# Side-chain replacements in a minibinder against an Rrf2 family regulator

The starting design is a 92-residue helical minibinder set against an Rrf2 family transcriptional regulator from a Candidatus Aminicenantes bacterium. Every structure and binding outcome described here is computed rather than measured.

Target sequence: MIKLTRKTQYGIKALLDLSLHEKGSPVFLKEIANRENIPLKYLEQIFISLKIAGFVRSKRGAHGGYQLIKPVEKIRISEVIQALEGDWNLVECEEMESCCSTLNACVIYEVWEKATKALSSVFEGTSLKDLLQRYDILGQNKEELLKMKQKWLH

Starting design: GDDDELTEEEERELEEILELFGGALNEEQRNQAMNFVVEDYLFARDAIQLAKAEVRKQYGDSKLGKEILKALDALEEQAYNSHKKIFRRIAQ

The predicted pose of the binder on its target:
């Protein structure tokens, strides 16, 4: 199974939302939480990590909130994952080690290793700006969300 | 059946999701948790599709490339089935 924590997924969604809405003014986490359907307390913990990693800065006061330090074209998905997860594996390789007890299992391990590397390369080569462009292409996310919900309920 | 049964890992994921949305005790919290599961699947699907495109560029029609694509297809199918099961459990 692909293993990204909910922390990383929320962090990516929140940074994209921030980039879309900050237009010269800080954004409150409550606003991001409401728009993106993210629990506020959890988002607060995520932004502590993102601030430490240098992606965002906070401003205090009644007109405070968060702003991006780096433009979205300079933020790699792998950098966000590193900041929120530390050392990480997209696929649990430990399950494959038992498979290498047989000769034919080593060919399967090579295929899985390369599949995992392909996924990692996607995140290393993808910026938040690239994801924003995909969101624009998938600007029908609400429609696809509703269609999938209907399909999975049935 | 396998359609309704969660693995231990999927049970832990379900519990984690429910905790994020207040236990999904009311209809609004339940709907939020259900939306999250769908969006999580769509994100994973898109990442896998991009990885498949990269594998096609790097390996072309080679035998190794075809096997890597099959592995990525299996990951996508597993993600779909796992998220669908968790979604349905929350909807109940």
């Amino acid at each position: 199974m692909i293993k990204l924590t909910r922390k990383t997924q929320y962090g990516i969604k929140a940074l994209l939302d921030l980039s879309l809405h900050e237009k010269g003014s800080p954004v409150f986490l409550k606003e991001i939480a409401n728009r993106e359907n993210i629990p506020l307390k959890y988002l607060e913990q995520i932004f502590i990590s993102l601030k430490i990693a240098g992606f965002v800065r906070s401003k205090r006061g009644a007109h405070g909130g968060y702003q991006l330090i780096k433009p979205v074209e300079k933020i790699r998905i792998s950098e966000v994952i590193q900041a929120l997860e530390g050392d990480w594996n997209l696929v649990e390789c430990e399950e494959m080690e038992s498979c290498c007890s047989t000769l034919n299992a080593c060919v399967i391990y090579e295929v899985w290793e390369k599949a995992t590397k392909a996924l990692s390369s996607v995140f290393e080569g993808t910026s938040l700006k690239d994801l924003l462009q995909r969101y624009d292409i998938l600007g029908q996310n609400k429609e696809e969300l509703l269609k999938m919900k209907q399909k999975w309920l049935h | 059946g396998d359609d309704d049964e969660l693995t231990e890992e999927e049970e832990r994921e379900l519990e984690e999701i429910l905790e994020l949305f207040g236990g999904a005790l009311n209809e609004e919290q339940r709907n939020q948790a259900m939306n999250f599961v769908v969006e999580d699947y769509l994100f994973a699907r898109d990442a896998i599709q991009l990885a498949k495109a990269e594998v096609r560029k790097q390996y072309g029609d080679s035998k190794l490339g075809k096997e890597i694509l099959k592995a990525l297809d299996a990951l996508e199918e597993q993600a779909y089935n796992s998220h669908k099961k968790i979604f349905r459990r929350i909807a109940q």

The binder's first helix lies against target Arg6 and Tyr42. Its second runs from target Lys149, past Gln9 and Lys13, to a hydrophobic surface around Leu119 and Phe123. Its third covers target Val111 to Ala115 and, further along, Trp152. Each design is made from, and compared with, the best sequence so far, called the parent sequence. Replacements always refer to the binder.

## Leu25Ser + Asn35Asp

Leu25, in a loop, has no lasting target contact, while Asn35 in helix 2 touches target Leu145 and hydrogen-bonds to Lys149. Once both replacements are made, the predicted interaction is preserved at about its former strength. Ser25 also stays clear of the target. Asp35 forms a salt bridge with Lys149 but leaves Leu145, and binder Asp40 loses its bridge to target Arg6, so gains and losses may cancel. The parent sequence is kept.

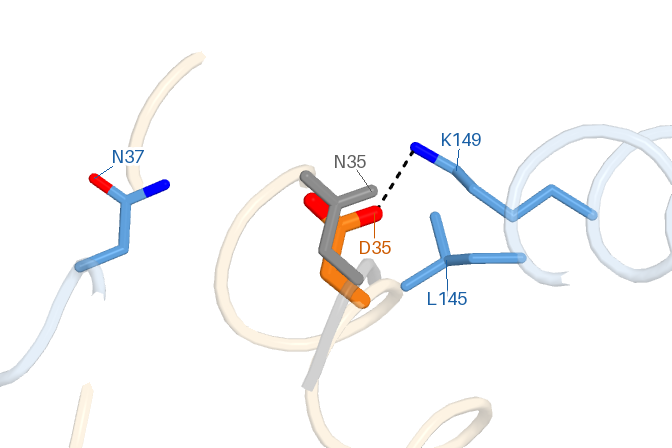
Asn35Asp near target Leu145 and Lys149, with the old side chain gray, the new one orange and target residues blue. In every panel, a dashed line is a polar contact in that particular model; only those that persist from model to model count as bonds in the text.

## Lys84Asn

Lys84 in helix 3 rests against target Trp152. Once Lys84Asn is introduced, the design is predicted to become a much tighter binder. Asn84 touches the same tryptophan, and binder Phe43 gains target Phe123, although some contacts with Arg6 and Arg134 disappear. These changes hardly explain so large a gain; removing a positive charge near the target's lysine-rich final helix may help. This design becomes the parent sequence.

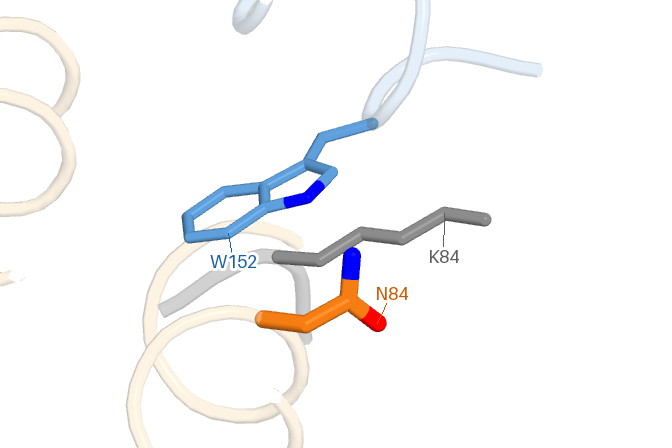
Lys84Asn beside target Trp152.

## Leu42Phe + Gln78Ser

Leu42 in helix 2 contacts target Glu144; Gln78 in helix 3 lies against target Met1 and hydrogen-bonds to the Ile2 backbone. According to the structural model, the pair decreases binding. Phe42 extends to Leu145 and Met148, but binder Tyr41 loses Met148, and the short Ser78 only grazes Met1. Either crowding by the ring or the missing hydrogen bond could be responsible.

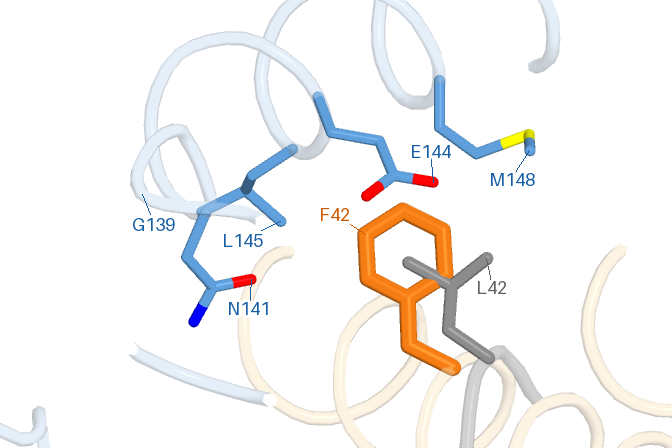
Leu42Phe with target Glu144, Leu145 and Met148.

## Asp46Tyr + Glu67Trp

Asp46 in helix 2 has no persistent partner, and Glu67 in helix 3 leans on target Val111. The predicted grip of this variant loosens greatly. Tyr46 reaches target Leu131 and Arg134, and Trp67 keeps Val111. The added aromatic surface may not make up for removing acidic groups near target Arg134 and Lys114, but the two effects cannot be separated.

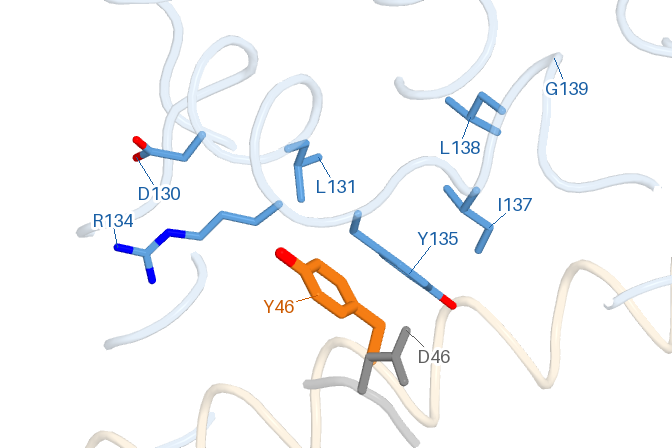
Asp46Tyr near target Leu131, Arg134 and Leu138.

## Arg45His

Arg45 in helix 2 forms a salt bridge with target Glu144. Relative to the parent sequence, Arg45His is likely detrimental to binding. His45 holds no stable target contact, probably because histidine is too short, and too seldom charged, to take over the ion pair.

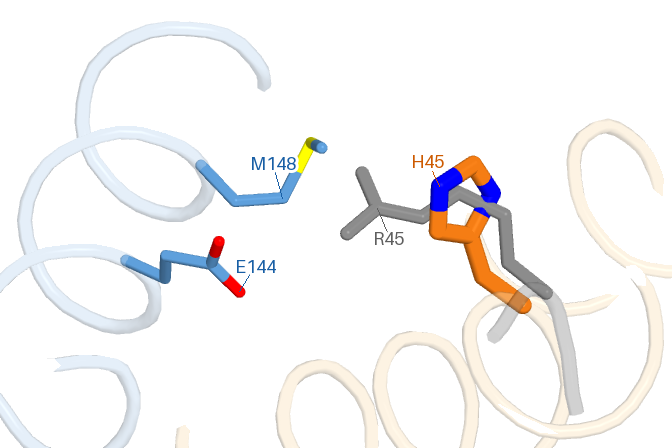
Arg45His with target Glu144 and Met148.

## Glu67Asn

Glu67, here replaced alone, sits against target Val111. Once Glu67Asn is made, the modelled interaction is severely undermined. Asn67 still touches Val111, so the local contacts do not account for the loss. Both this design and the one carrying Trp67 remove the negative charge, which suggests that it matters, perhaps through attraction to target Lys114.

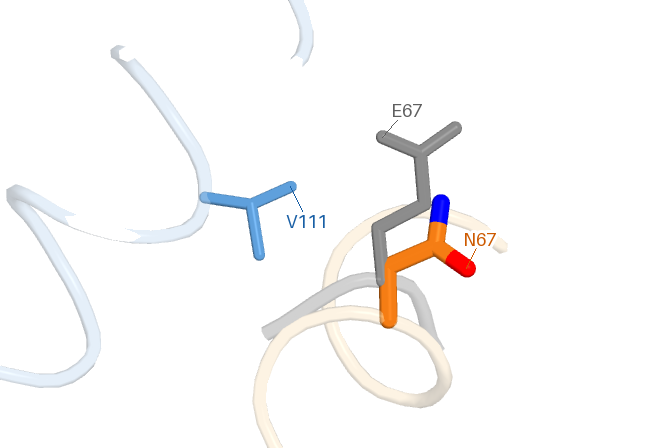
Glu67Asn beside target Val111.

## Leu42Phe + Ile48Asp

Both positions lie in helix 2, Leu42 against target Glu144 and Ile48 against target Ile2 and Leu119. With the pair introduced, the design is expected to be a far weaker binder. Phe42 again adds Leu145 and Met148, whereas Asp48 scarcely reaches either hydrophobic partner. The earlier Phe42 design suffers less, so a carboxylate in this nonpolar site is the likelier main cause.

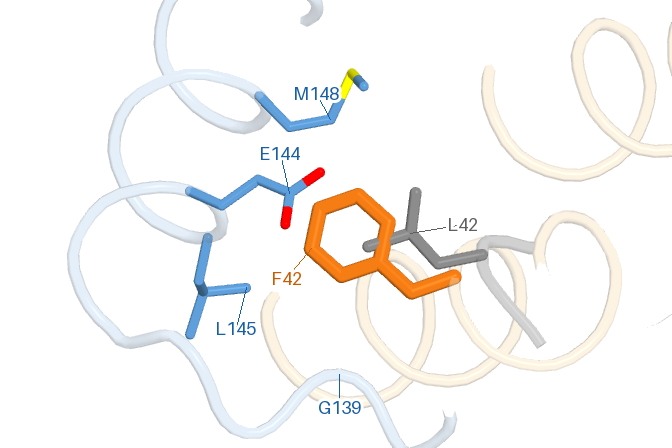
Leu42Phe facing target Glu144, Leu145 and Met148.

## His83Asn

His83 in helix 3 touches both target Leu4 and Trp152. In the structural model, His83Asn decreases binding. Asn83 retains Trp152 but gives up Leu4, suggesting that the larger, flat imidazole ring is better at linking these residues from opposite ends of the target chain.

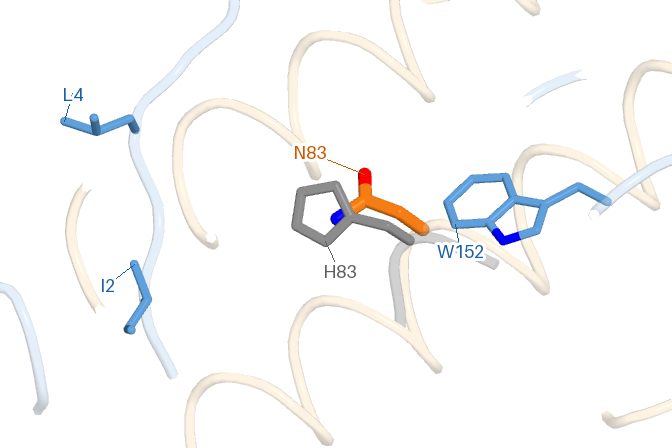
His83Asn with target Ile2, Leu4 and Trp152.

## Glu16Ser + Ala74Ile

Glu16 in helix 1 forms a salt bridge with target Arg6, while Ala74 in helix 3 has no regular contact. The computed grip of the variant loosens. Ile74 gains target Trp112, but Ser16 leaves Arg6 and binder Gln78 loses target Met1. The lost ion pair plausibly outweighs the new packing, although neither replacement is tested alone.

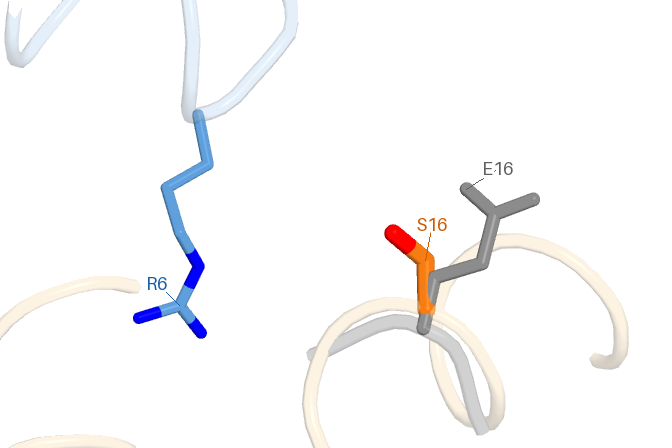
Glu16Ser near target Arg6.

## Phe21Gly + Ala47Val

Phe21, in the loop after helix 1, covers target Tyr10 and Pro39; Ala47 in helix 2 meets target Phe123. Together the replacements are likely unfavorable for binding. Gly21 abandons both partners, and Val47 keeps Phe123 while neighboring Ile48 loses target Leu119. The missing ring, crowding by valine, or both may be the cause.

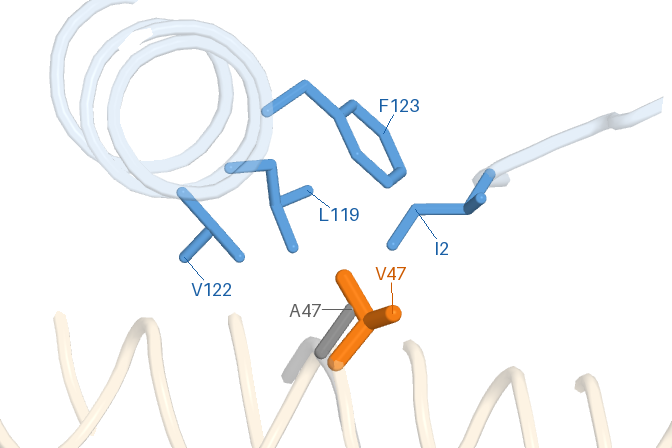
Ala47Val among target Leu119, Val122 and Phe123.

## Asn84Asp

Asn84, carried forward from an earlier design, lies against target Trp152. Once Asn84Asp is made, the predicted interaction is weakened. Asp84 has nearly the same shape and keeps that contact, while binder Leu72 loses target Leu119. Since asparagine outperforms both lysine and aspartate, the site seems to prefer a neutral side chain, and simple attraction to the target's lysines is an insufficient explanation.

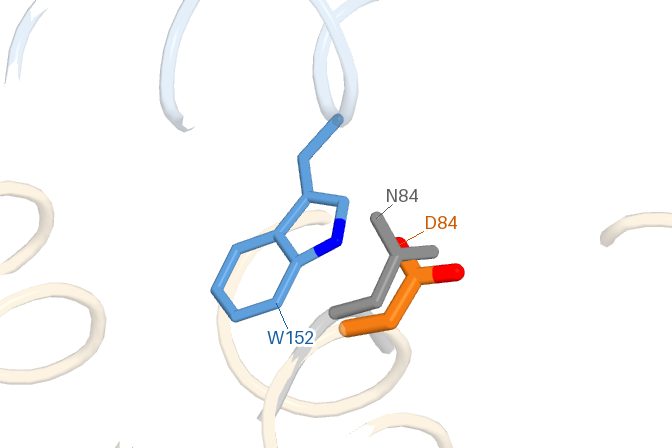
Asn84Asp beside target Trp152.

## Ile68Val

Ile68 in helix 3 packs against target Lys114 and Ala115. Once Ile68Val is introduced, the design becomes a much weaker binder in the prediction. Val68 keeps both partners and adds Val111, so the contacts offer no clear explanation. Losing a single carbon may leave a closely fitted site underfilled.

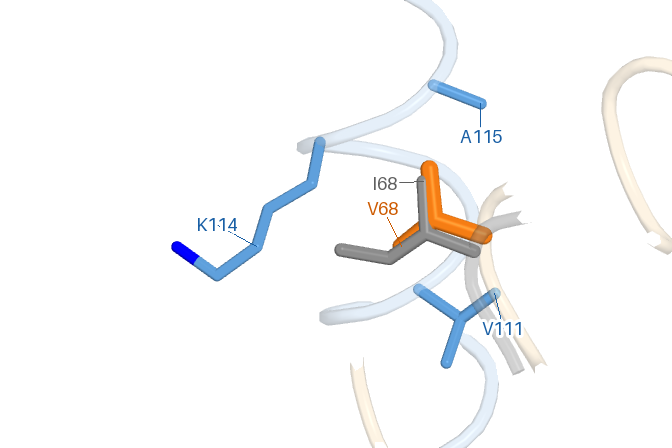
Ile68Val with target Val111, Lys114 and Ala115.

## Asp40Met

In the parent sequence, Asp40 of helix 2 touches target Leu4 and hydrogen-bonds to Thr5, including its backbone. According to the structural model, Asp40Met sharply decreases binding. Met40 merely rests on target Gln9. Its largely nonpolar side chain probably leaves the hydrogen-bond donors of this segment without a good partner.

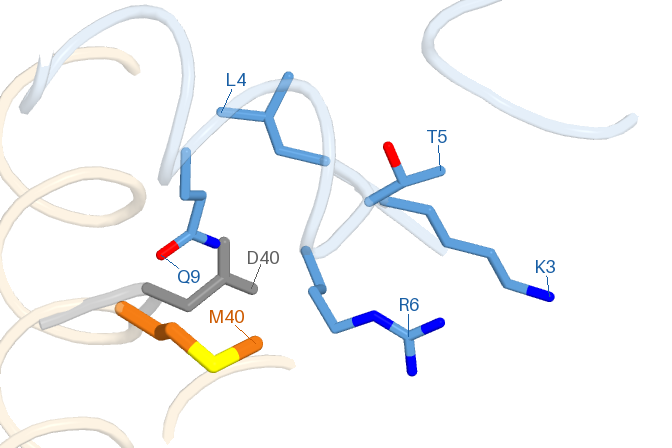
Asp40Met near target Leu4, Thr5, Arg6 and Gln9.

## Leu75Arg

Leu75 in helix 3 nestles among target Ile2, Val91 and Trp112. The modelled grip of the Leu75Arg variant loosens markedly. Arg75 instead touches Met1 and hydrogen-bonds to the Ile2 backbone; the binder shifts on the target, and its Phe43 and Ala47 both lose target Phe123. The hydrophobic pocket apparently cannot accommodate a long, charged side chain.

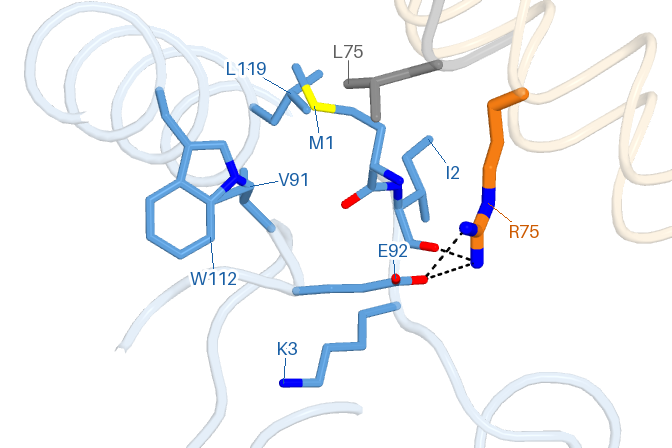
Leu75Arg with target Met1, Ile2, Val91 and Trp112.

## Asp40Glu + Ala44Asn

Asp40 engages target Leu4 and Thr5, and Ala44, one helical turn away, just brushes target Ile2. Compared with the parent sequence, the pair is likely detrimental to binding. Glu40 trades its former partners for a salt bridge with target Arg6 and contact with Gln9. Asn44 only skims Ile2 and Leu4, and its polar amide may suit them poorly, but this design cannot apportion the loss.

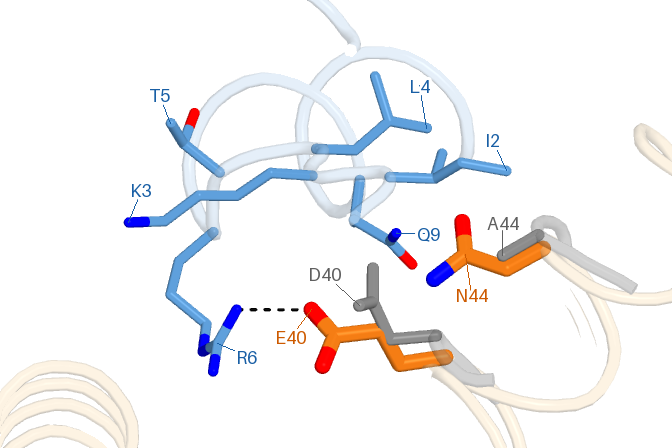
Asp40Glu + Ala44Asn along target Ile2, Leu4, Thr5, Arg6 and Gln9.

## Ile68Phe + Ala79Tyr

In helix 3, Ile68 contacts target Lys114 and Ala115, and Ala79 contacts target Ile2. With both replacements made, the computed interaction is heavily undermined. Phe68 retains only Lys114, and Tyr79 hardly meets Ile2 and Lys3. The binder moves, and helix 2 loses contacts with target Leu119, Phe123 and Met148, suggesting that one or both rings are too bulky.

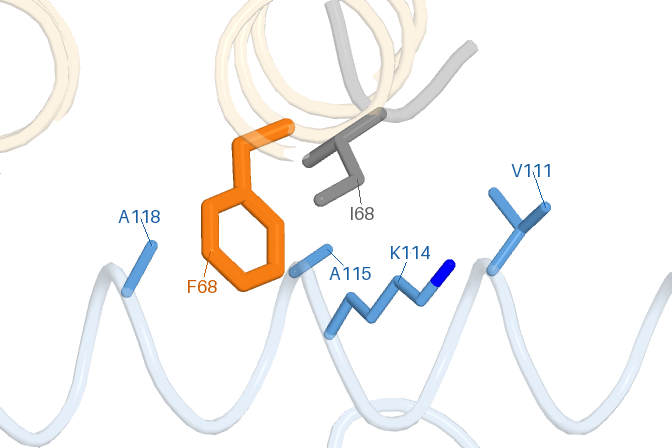
Ile68Phe near target Val111, Lys114, Ala115 and Ala118.

## Phe36Gln + Asp40Glu

Phe36 in helix 2 lies against target Arg6 and Tyr10, while Asp40 engages target Leu4 and Thr5. Once the pair is introduced, the design is predicted to be a tighter binder. Gln36 hydrogen-bonds to target Gln9 and Tyr10 while still packing against the tyrosine, and Glu40 forms a salt bridge with Arg6. This polar network plausibly suits the patch better. Because Glu40 also appears in a less favorable design, its value may depend on its neighbors. Both replacements enter the parent sequence.

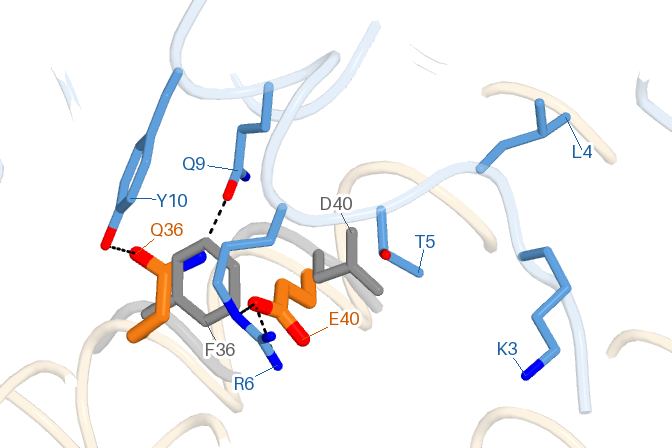
Phe36Gln + Asp40Glu with target Thr5, Arg6, Gln9 and Tyr10.

## Phe43Tyr

Phe43 in helix 2 sits among target Leu4, Ile12, Phe123 and Leu138. The structural model indicates that Phe43Tyr decreases binding. Tyr43 keeps these partners and adds Gln9, but its hydroxyl is probably costly to bury in such hydrophobic surroundings. Phenylalanine is retained.

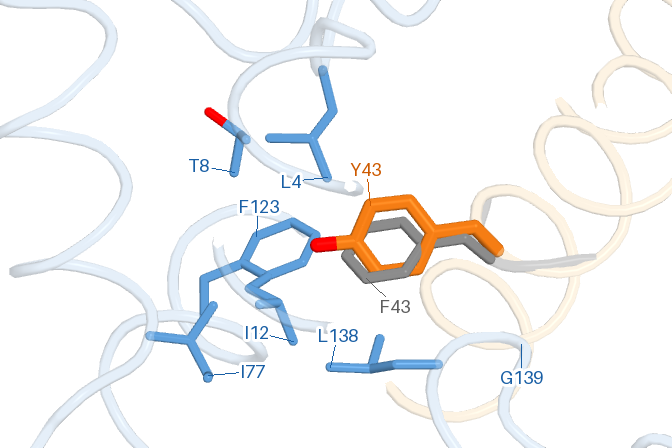
Phe43Tyr among target Leu4, Ile12, Phe123 and Leu138.

## What the target asks of a binder

The best design overall carries Phe36Gln + Asp40Glu + Lys84Asn. Its interface is modelled with confidence, and its predicted binding is far better than that of the starting design.

Final design: GDDDELTEEEERELEEILELFGGALNEEQRNQAMNQVVEEYLFARDAIQLAKAEVRKQYGDSKLGKEILKALDALEEQAYNSHNKIFRRIAQ

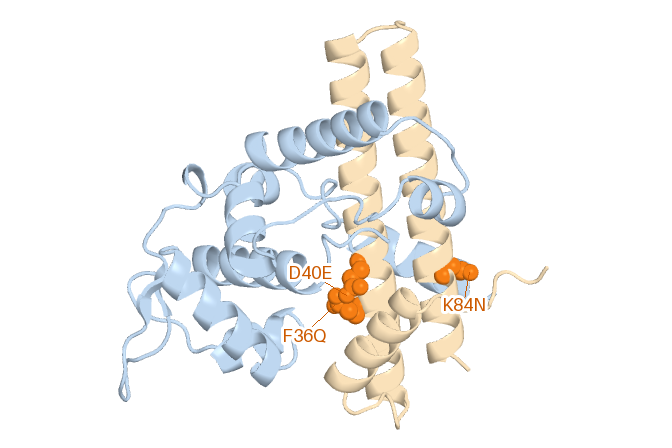
The final complex, with the target pale blue, the binder pale orange and side chains that differ from the start as orange spheres.

The predictions favor a closely fitted hydrophobic center: binder Phe43 against target Leu4, Ile12 and Phe123, Ile48 against Ile2, Ile68 against Lys114 and Ala115, and Leu75 against Val91 and Trp112. Beside target Trp152, they favor histidine at binder position 83 and a neutral asparagine at 84.

Around this center, they favor complementary polar groups: acidic side chains at binder positions 16 and 40 for target Arg6, Gln36 together with Glu40 at the Arg6, Gln9 and Tyr10 patch, and Arg45 for target Glu144. Glutamate is also preferred at binder position 67, for reasons the contacts leave unclear.

They argue against charges or hydroxyls in the hydrophobic pockets, shortening side chains that make salt bridges, and resizing Ile68. Added bulk is best treated with caution, since several designs that reach more target residues are nonetheless predicted to bind less well.